# A nanobody against the stress response translation initiation inhibitor YciH

Target, YciH from Planctomycetota (possibly a single domain of the protein): MGNDDWRKLLCPKCHQLKKTCSCKSEPAAPNKSSVVRVGRETKGRRGKGVTIVSDLPLNEGGLAELATTLKSRLGTGGTVKDGRIEIQGDHRDRIVQELEGLGYRVKRAGG

Starting nanobody: EVQLVESGGGVVQPGGSLRLSCVASRITVSIYAIAWYRQTPGNQRDWLATIYVGDVTRYADSVKGRFTVSRDNAKNTVYLQMNSLRPEDTALYYCRDRFYGYWGQGTLVTVSS

A model of the two together, with the target as the first chain:
Amino acid sequence: MGNDDWRKLLCPKCHQLKKTCSCKSEPAAPNKSSVVRVGRETKGRRGKGVTIVSDLPLNEGGLAELATTLKSRLGTGGTVKDGRIEIQGDHRDRIVQELEGLGYRVKRAGG
Amino acid sequence: EVQLVESGGGVVQPGGSLRLSCVASRITVSIYAIAWYRQTPGNQRDWLATIYVGDVTRYADSVKGRFTVSRDNAKNTVYLQMNSLRPEDTALYYCRDRFYGYWGQGTLVTVSS
């Protein structure tokens, strides 16, 4: 098998061999744990505003770690302020999907 | 970088019990969802169980009632307690987090009759 053949055999998502990859067999996460809120805030902001995640049942360390992970996965900026994660831009749908994948029950705020 | 390392596999008789460990580094297991999978030769990995934030758990029908996933946040470790083991539970077992998703070497469980 040539060099290029091995890359074609790898799952682009998890980088394991496609024949052994289980990325598709995991079911959707239940929406039964803590309720969190995802909303959008544009007041005093230009462009798409920010996406706000609130009511997370995490201490400051957990909030910072989750914020870092979300910023990295979304390729955007953000911060933690007053127990809330703020992500630059309108990423509500994707953030809801990621949080539901962790097991949170997500309520969209506003609207 | 982020690593999840499985251990605790071995050889047990049918009806026996075994506890697998999944030790994480560079992530805090309590804020992510961690899942267990297993694989037999020639087959894809099968999902078994997931522990979500808030210790909410979900199980595949094939293991429900026999397997229990749990989390020890102080040790940054997720466990899979396997009871009433059967020969068809013989497999290579893996743990995986939702965001980083790379597979490790796994831990082998052999249930011999």
């Amino acid at each position: 098998m040539g060099n290029d053949d091995w890359r074609k055999l790898l799952c682009p998502k998890c980088h394991q061999l496609k024949k052994t990859c289980s990325c598709k067999s995991e079911p959707a996460a239940p929406n039964k744990s803590s309720v969190v809120r995802v909303g959008r805030e544009t007041k005093g902001r230009r462009g798409k505003g920010v996406t706000i995640v609130s009511d997370l049942p995490l201490n400051e360390g957990g909030l910072a770690e989750l914020a870092t992970t979300l910023k990295s996965r979304l390729g955007t900026g953000g911060t933690v302020k007053d127990g809330r994660i703020e992500i630059q831009g309108d990423h509500r749908d994707r953030i809801v999907q990621e949080l539901e994948g962790l097991g949170y029950r997500v309520k969209r705020a506003g609207g | 970088e982020v690593q999840l390392v499985e251990s605790g596999g071995g050889v047990v008789q049918p009806g026996g019990s075994l506890r697998l460990s999944c030790v994480a580094s560079r992530i805090t297991v309590s804020i992510y969802a961690i899942a267990w999978y297993r694989q037999t030769p020639g087959n894809q990995r099968d999902w078994l169980a997931t522990i979500y934030v808030g210790d909410v758990t979900r199980y595949a029908d094939s293991v429900k009632g026999r397997f229990t996933v749990s989390r020890d946040n102080a040790k940054n470790t997720v466990y899979l307690q396997m009871n009433s083991l059967r020969p068809e539970d013989t497999a290579l077992y893996y743990c995986r987090d939702r965001f980083y998703g790379y597979w490790g070497q796994g831990t082998l469980v052999t249930v011999s009759s």

The site combines helices and loops. One helical stretch of the target presents G62, E65, L66, T69 and R73, and another presents E98, G101 and L102. Beside them lie loop residues, including H15 and the run from E26 to S33. Both chains are numbered sequentially, with no antibody numbering scheme.

All structures and binding effects described here are computed, and none is measured. Each mutant is made from the working design, the best so far, and compared with it.

## R98G

The binder's R98, in CDR3, rests against the target's G101. Glycine removes its whole side chain. The mutant comes out far behind in the prediction and has no reliable pose. Arginine may supply reach or charge that the interface needs, and glycine may also loosen the loop.

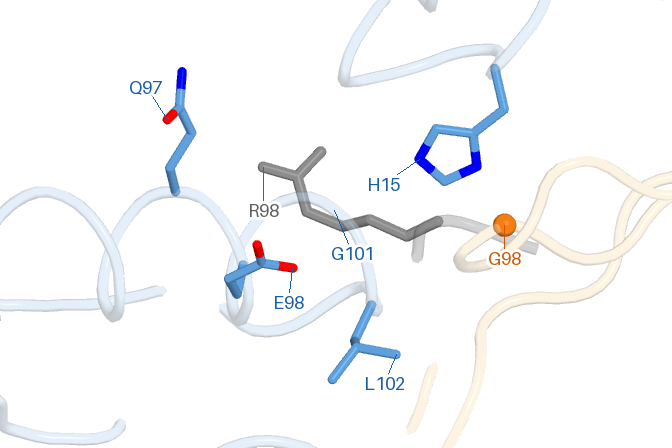
R98G near target E98, G101 and L102, with the old side chain in gray, the new residue in orange and target residues in blue. Each close-up shows one of several predicted models, with close polar atoms joined by dashes; the text goes by what most predictions agree on, which may be fewer bonds.

## R98S

Serine puts a short, polar side chain in place of the arginine that lies on target G101. Predicted affinity is much lower, and the binding geometry is uncertain. Serine is less flexible than glycine, so a loosened backbone is unlikely to be the whole explanation at this position.

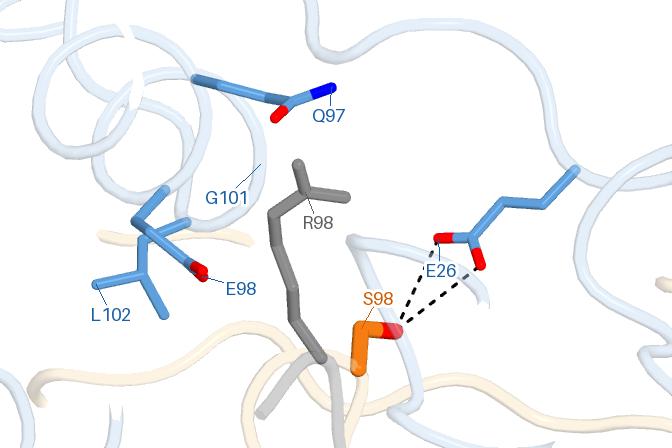
R98S with target E26, Q97, E98, G101 and L102.

## Y52R

In CDR2, the binder's Y52 lies against target A29, P30, L102 and G103, spanning two segments of the chain. With arginine there, the mutant is a poorer predicted binder and cannot be placed with confidence. A flat ring probably suits this largely nonpolar surface better than a flexible, charged side chain.

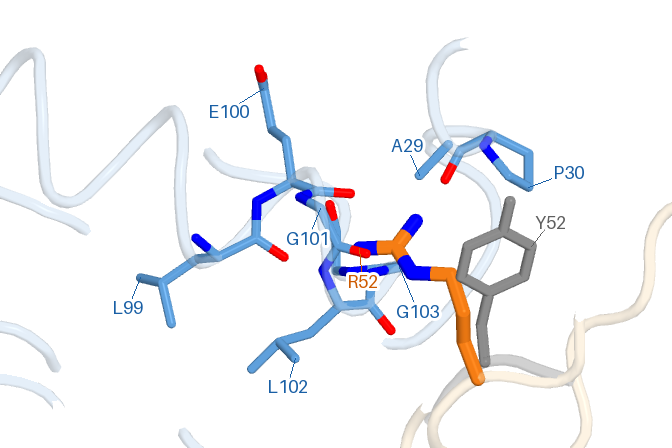
Y52R, laid onto the earlier design's pose, among target A29, P30, L102 and G103.

## R96E

The binder's R96, at the base of CDR3, only grazes target C14 and C23. Glutamate reverses its charge. The edit is predicted to destabilize the complex, and no dependable pose emerges. Such faint contacts do not explain the loss, though repulsion from the nearby target E26 is a possibility.

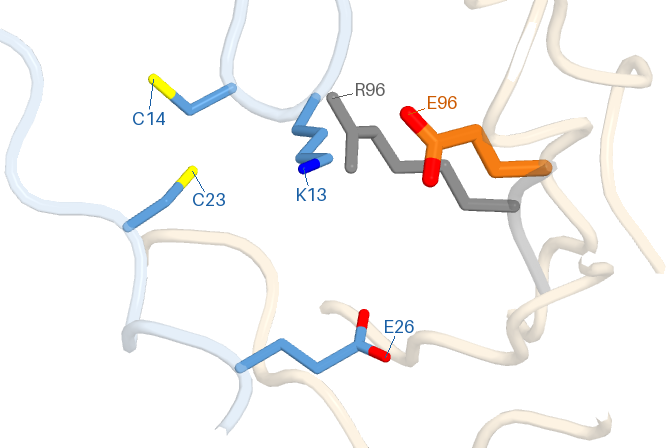
R96E with target K13, C14, C23 and E26.

## T28Y

The binder's T28, in CDR1, hydrogen-bonds to target E65 through both backbone and side chain. The tyrosine mutant is far inferior by the score, with its placement in doubt. Tyrosine keeps a hydroxyl but holds it much farther from the backbone, so it probably cannot reproduce this close grip on the carboxylate.

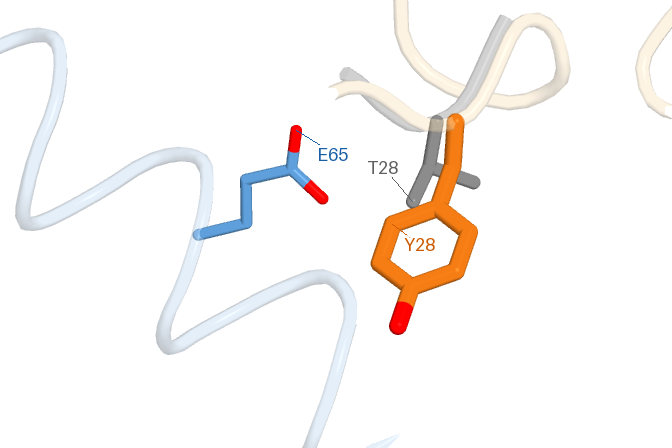
T28Y, laid onto the earlier design's pose, beside target E65.

## R58Y

The binder's R58, in CDR2, hydrogen-bonds to the backbone of target A28 and leans on P30. Tyrosine brings lower predicted affinity and no trustworthy pose. A ring could stack on proline, but it may be less able than arginine to reach the backbone carbonyl as well.

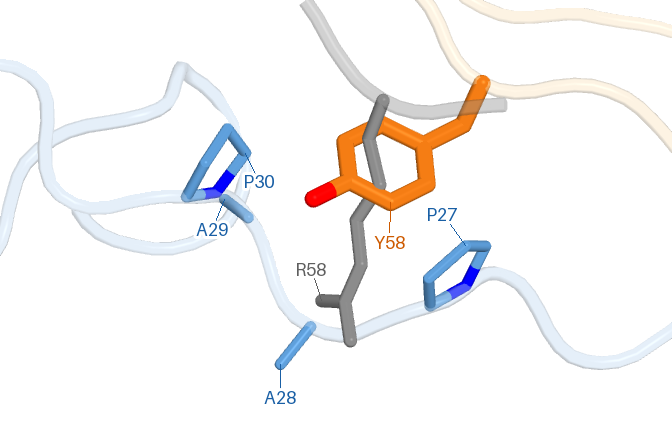
R58Y alongside target P27, A28, A29 and P30.

## A33L

The methyl group of the binder's A33, in CDR1, touches target L102. Leucine offers a larger nonpolar surface. This mutant is a much poorer predicted binder, and its pose is unresolved. Where alanine already reaches the target, there is probably no room for more carbon.

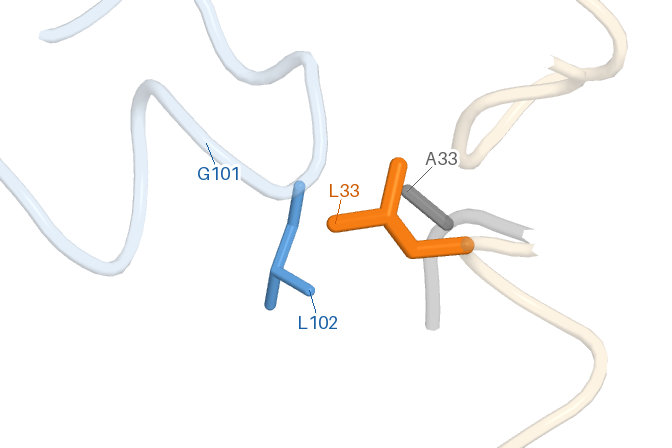
A33L, laid onto the earlier design's pose, facing target G101 and L102.

## R98L

Leucine replaces the binder's R98, on target G101, with a branched hydrocarbon. The edit is predicted to destabilize the complex severely, leaving no convincing pose. Nonpolar bulk alone does not appear to stand in for arginine.

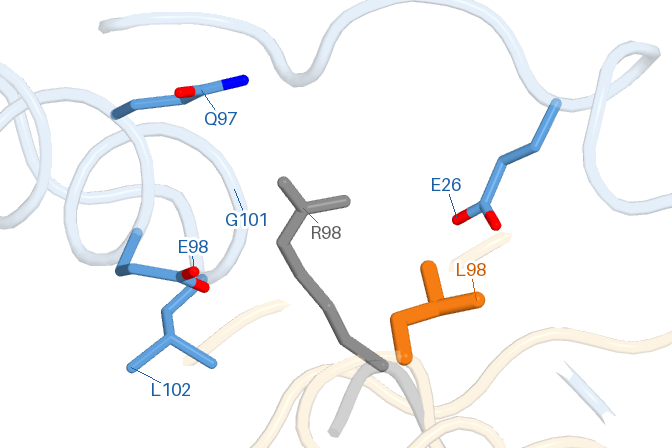
R98L, laid onto the earlier design's pose, near target E26, E98 and G101.

## R98M

Methionine is long and flexible, like the arginine stem that meets target G101, but is uncharged. The mutant falls far behind in the prediction, again without a reliable pose. Glycine, serine, leucine and methionine all lack the guanidinium group, which suggests that its charge or hydrogen bonding matters. The acidic target residues E26 and E98 are both nearby.

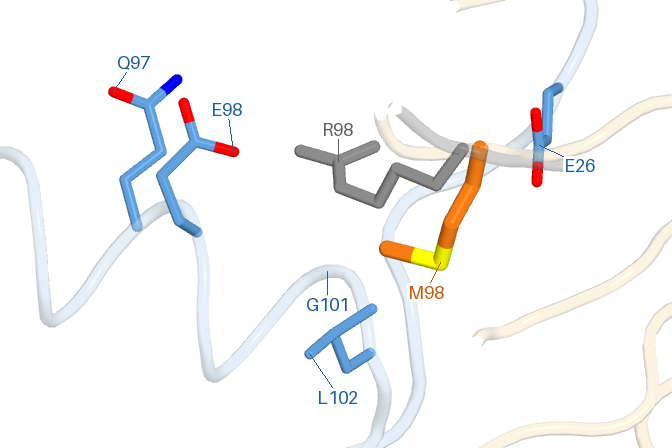
R98M, laid onto the earlier design's pose, with target E26, E98, G101 and L102.

## Y102T

The binder's Y102, in CDR3, lies against target H15 and hydrogen-bonds to it. The threonine mutant is inferior by the score, and its orientation is uncertain. Threonine is probably too short to reach the histidine and has no ring to lay against it.

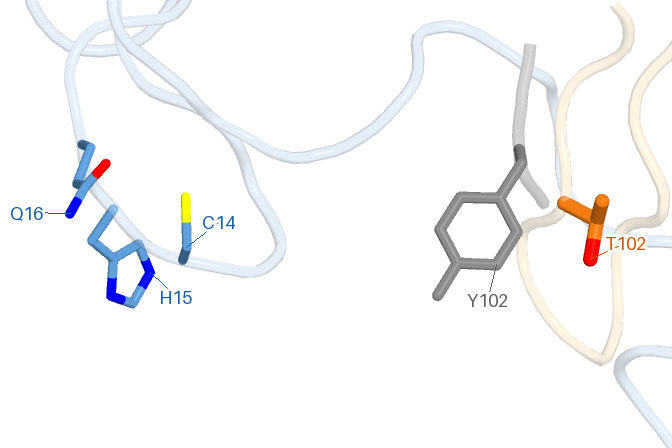
Y102T near target C14, H15 and Q16.

## Y32W

The binder's Y32, in CDR1, hydrogen-bonds to target E65 and T69 and sits against E65 and L102. With tryptophan, the mutant comes out ahead in the prediction and becomes the working design.

W32 retains a hydrogen bond to E65 and gives up the one to T69. It now covers target L66 and T69 as well as E65 and L102. The broader ring probably fills the space between the helices better, while its indole NH can still serve the glutamate.

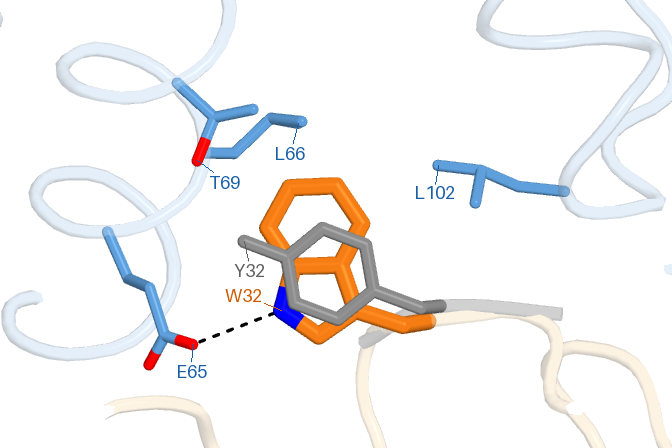
Y32W among target E65, L66, T69 and L102.

## I31K

In the working design, the binder's I31 in CDR1 nestles against target L58, G62 and E65. Lysine could in principle pair with that glutamate. Predicted affinity is much lower, and no pose is well supported. The position seems to need compact nonpolar packing, which a nearby opposite charge does not replace.

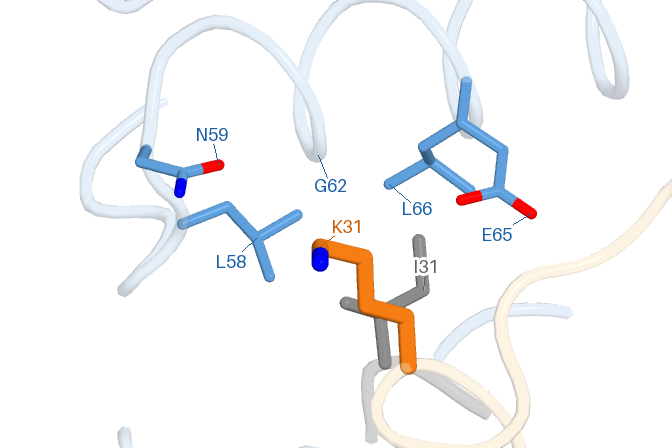
I31K with target L58, N59, G62, E65 and L66.

## F99R

The binder's F99, in CDR3, contacts target T69, R73, E98 and L102, and its backbone hydrogen-bonds to R73. Arginine is predicted to destabilize the complex greatly, and the pose is unreliable. Although target E98 offers an acid, the new charge would probably sit near R73 and against the nonpolar L102.

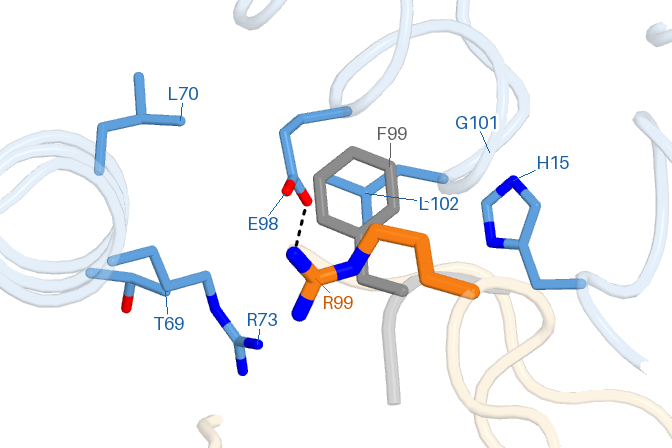
F99R among target T69, R73, E98 and L102.

## F99M

Methionine replaces the same phenylalanine, between target T69, R73, E98 and L102, with an unbranched nonpolar chain. The mutant is a better predicted binder, so the working design now carries Y32W+F99M.

M99 keeps the backbone hydrogen bond to R73 and the packing on E98 and L102, while the side-chain contacts with T69 and R73 drop away. Elsewhere, the binder's R58 gains contact with target P27. The contacts do not fully explain the gain, but a pliable, uncharged side chain may let the interface settle better than either a rigid ring or arginine.

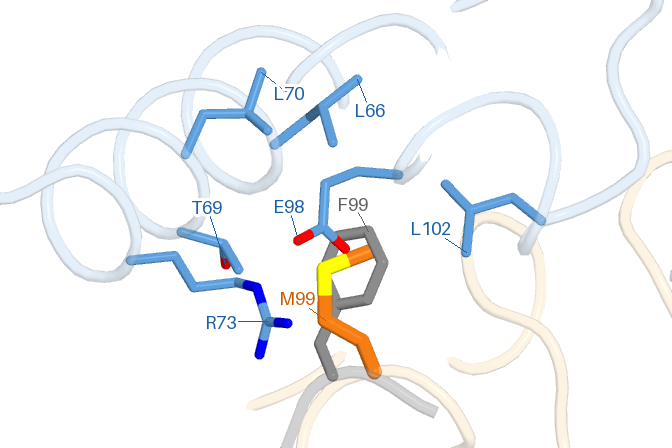
F99M with target L66, T69, L70, R73, E98 and L102.

## I31T

Threonine keeps the branching of the binder's I31, which meets target L58, G62 and E65, but is smaller and polar. The mutant is far inferior by the score and lacks a credible pose. Branching alone seems insufficient without isoleucine's nonpolar surface.

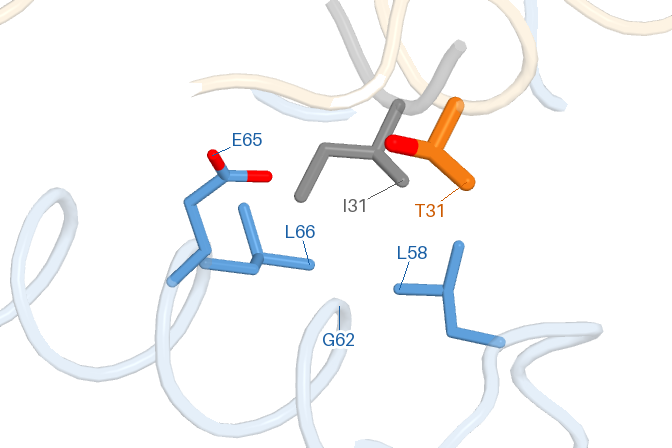
I31T facing target L58, G62, E65 and L66.

## I31A

Alanine leaves only a methyl group facing target L58, G62 and E65. It yields a much poorer predicted binder whose placement is uncertain. Together with lysine and threonine, this suggests that the binder's position 31 needs both size and nonpolar character, perhaps to fill the hollow over G62.

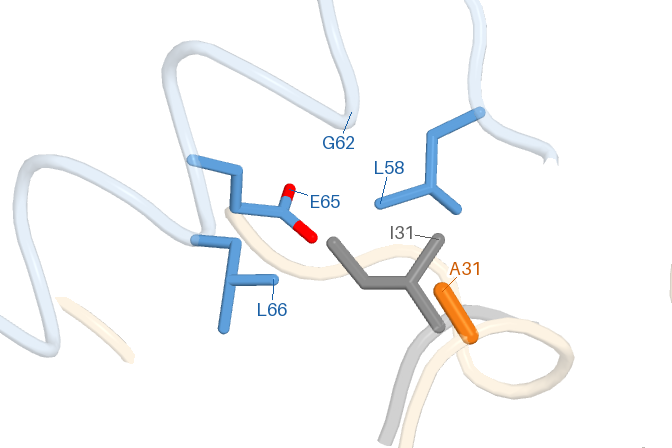
I31A beside target L58, G62, E65 and L66.

## V53Q

The binder's V53, in CDR2, packs against target L102, G103 and Y104. Its backbone hydrogen-bonds to S33 and to the backbone of L102. The glutamine mutant comes out behind in the prediction.

Q53 keeps the backbone link to L102 and still hydrogen-bonds to S33, now through its side chain, but packs only on Y104. The binder's R98 also loses a contact that it makes with target E26 in the working design. Valine's compact fit against L102 and G103 is probably worth more than a polar side chain here.

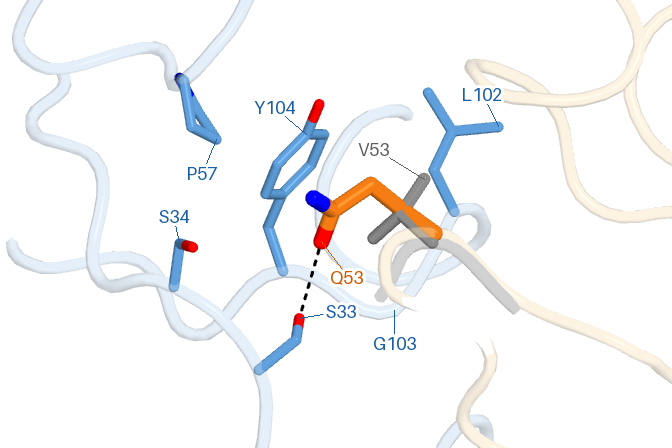
V53Q with target S33, S34, P57, L102, G103 and Y104.

## G54Q

The binder's G54, next along CDR2, only brushes target S33. Glutamine is predicted to stabilize the complex, and the working design becomes Y32W+G54Q+F99M.

Q54 hydrogen-bonds to both the backbone and the side chain of target S34. An amide can donate and accept hydrogen bonds, which suits a serine in a loop. Because glycine has no side-chain packing to lose, these bonds probably come at little cost.

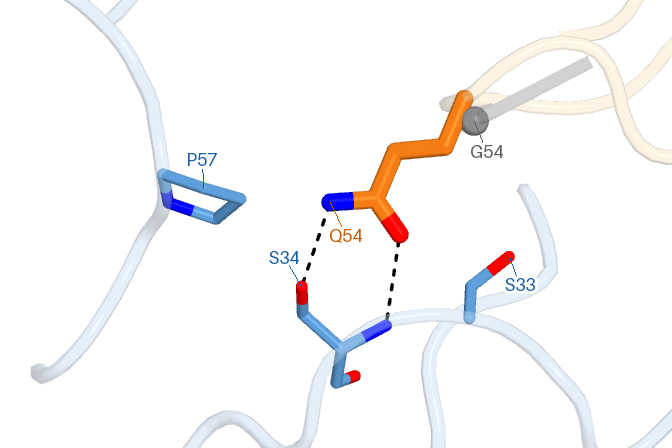
G54Q near target S33, S34 and P57.

## Q54Y

Tyrosine replaces the binder's new Q54, which is hydrogen-bonded to target S34. Predicted affinity is much lower, and glutamine stays.

Y54 leans on target P57 and makes no bonds to S34. The binder also loses the hydrogen bonds from the V53 backbone to target S33 and from R58 to the backbone of target A28. The ring probably shifts CDR2 against the target's loop, so the cost spreads beyond the edited position.

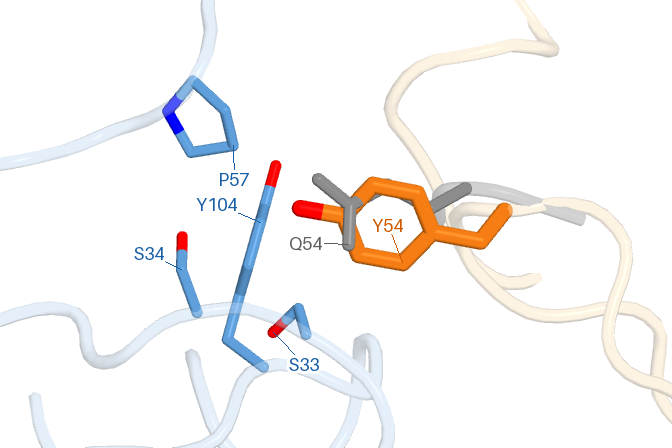
Q54Y with target S33, S34, P57 and Y104.

## Y32W+G54Q+F99M

The best design overall: EVQLVESGGGVVQPGGSLRLSCVASRITVSIWAIAWYRQTPGNQRDWLATIYVQDVTRYADSVKGRFTVSRDNAKNTVYLQMNSLRPEDTALYYCRDRMYGYWGQGTLVTVSS

It comes out far ahead of the starting nanobody in the prediction, although its modelled interface is only moderately confident. In this model the binder's R98 forms a salt bridge with target E26 and a hydrogen bond to the backbone of G101, despite the like charge of K13 close by. These contacts may explain why the uncharged replacements fare poorly, though those were made in the starting design. The binder's M99 also touches target R73 with its side chain here.

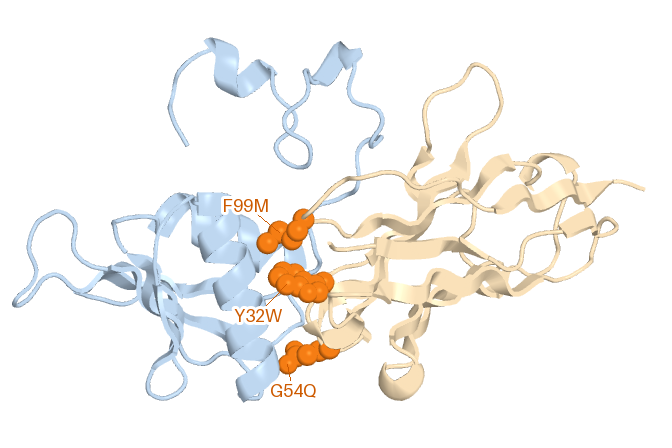
The final complex, with the target in pale blue, the binder in pale orange and the side chains that differ from the start as orange spheres.

## What YciH wants from a binder

The predictions favor close nonpolar packing around the target's L102 and the helix bearing E65. On the binder, that means isoleucine at 31, tryptophan at 32, a small alanine at 33, tyrosine at 52, valine at 53 and methionine at 99.

Around this core they favor polar groups of the right reach: binder T28 for target E65, Q54 for S34, R58 for the backbone of A28, and R98 for E26 and the backbone of G101. They also favor keeping the binder's R96 and Y102, although neither is among the main contacts of the final model.

The predictions disfavor positive charge at binder positions 31, 52 and 99, even where a target glutamate is near. They also weigh against shrinking I31, making V53 polar, enlarging A33, putting tyrosine at 28, 54 or 58, and stripping the guanidinium from R98.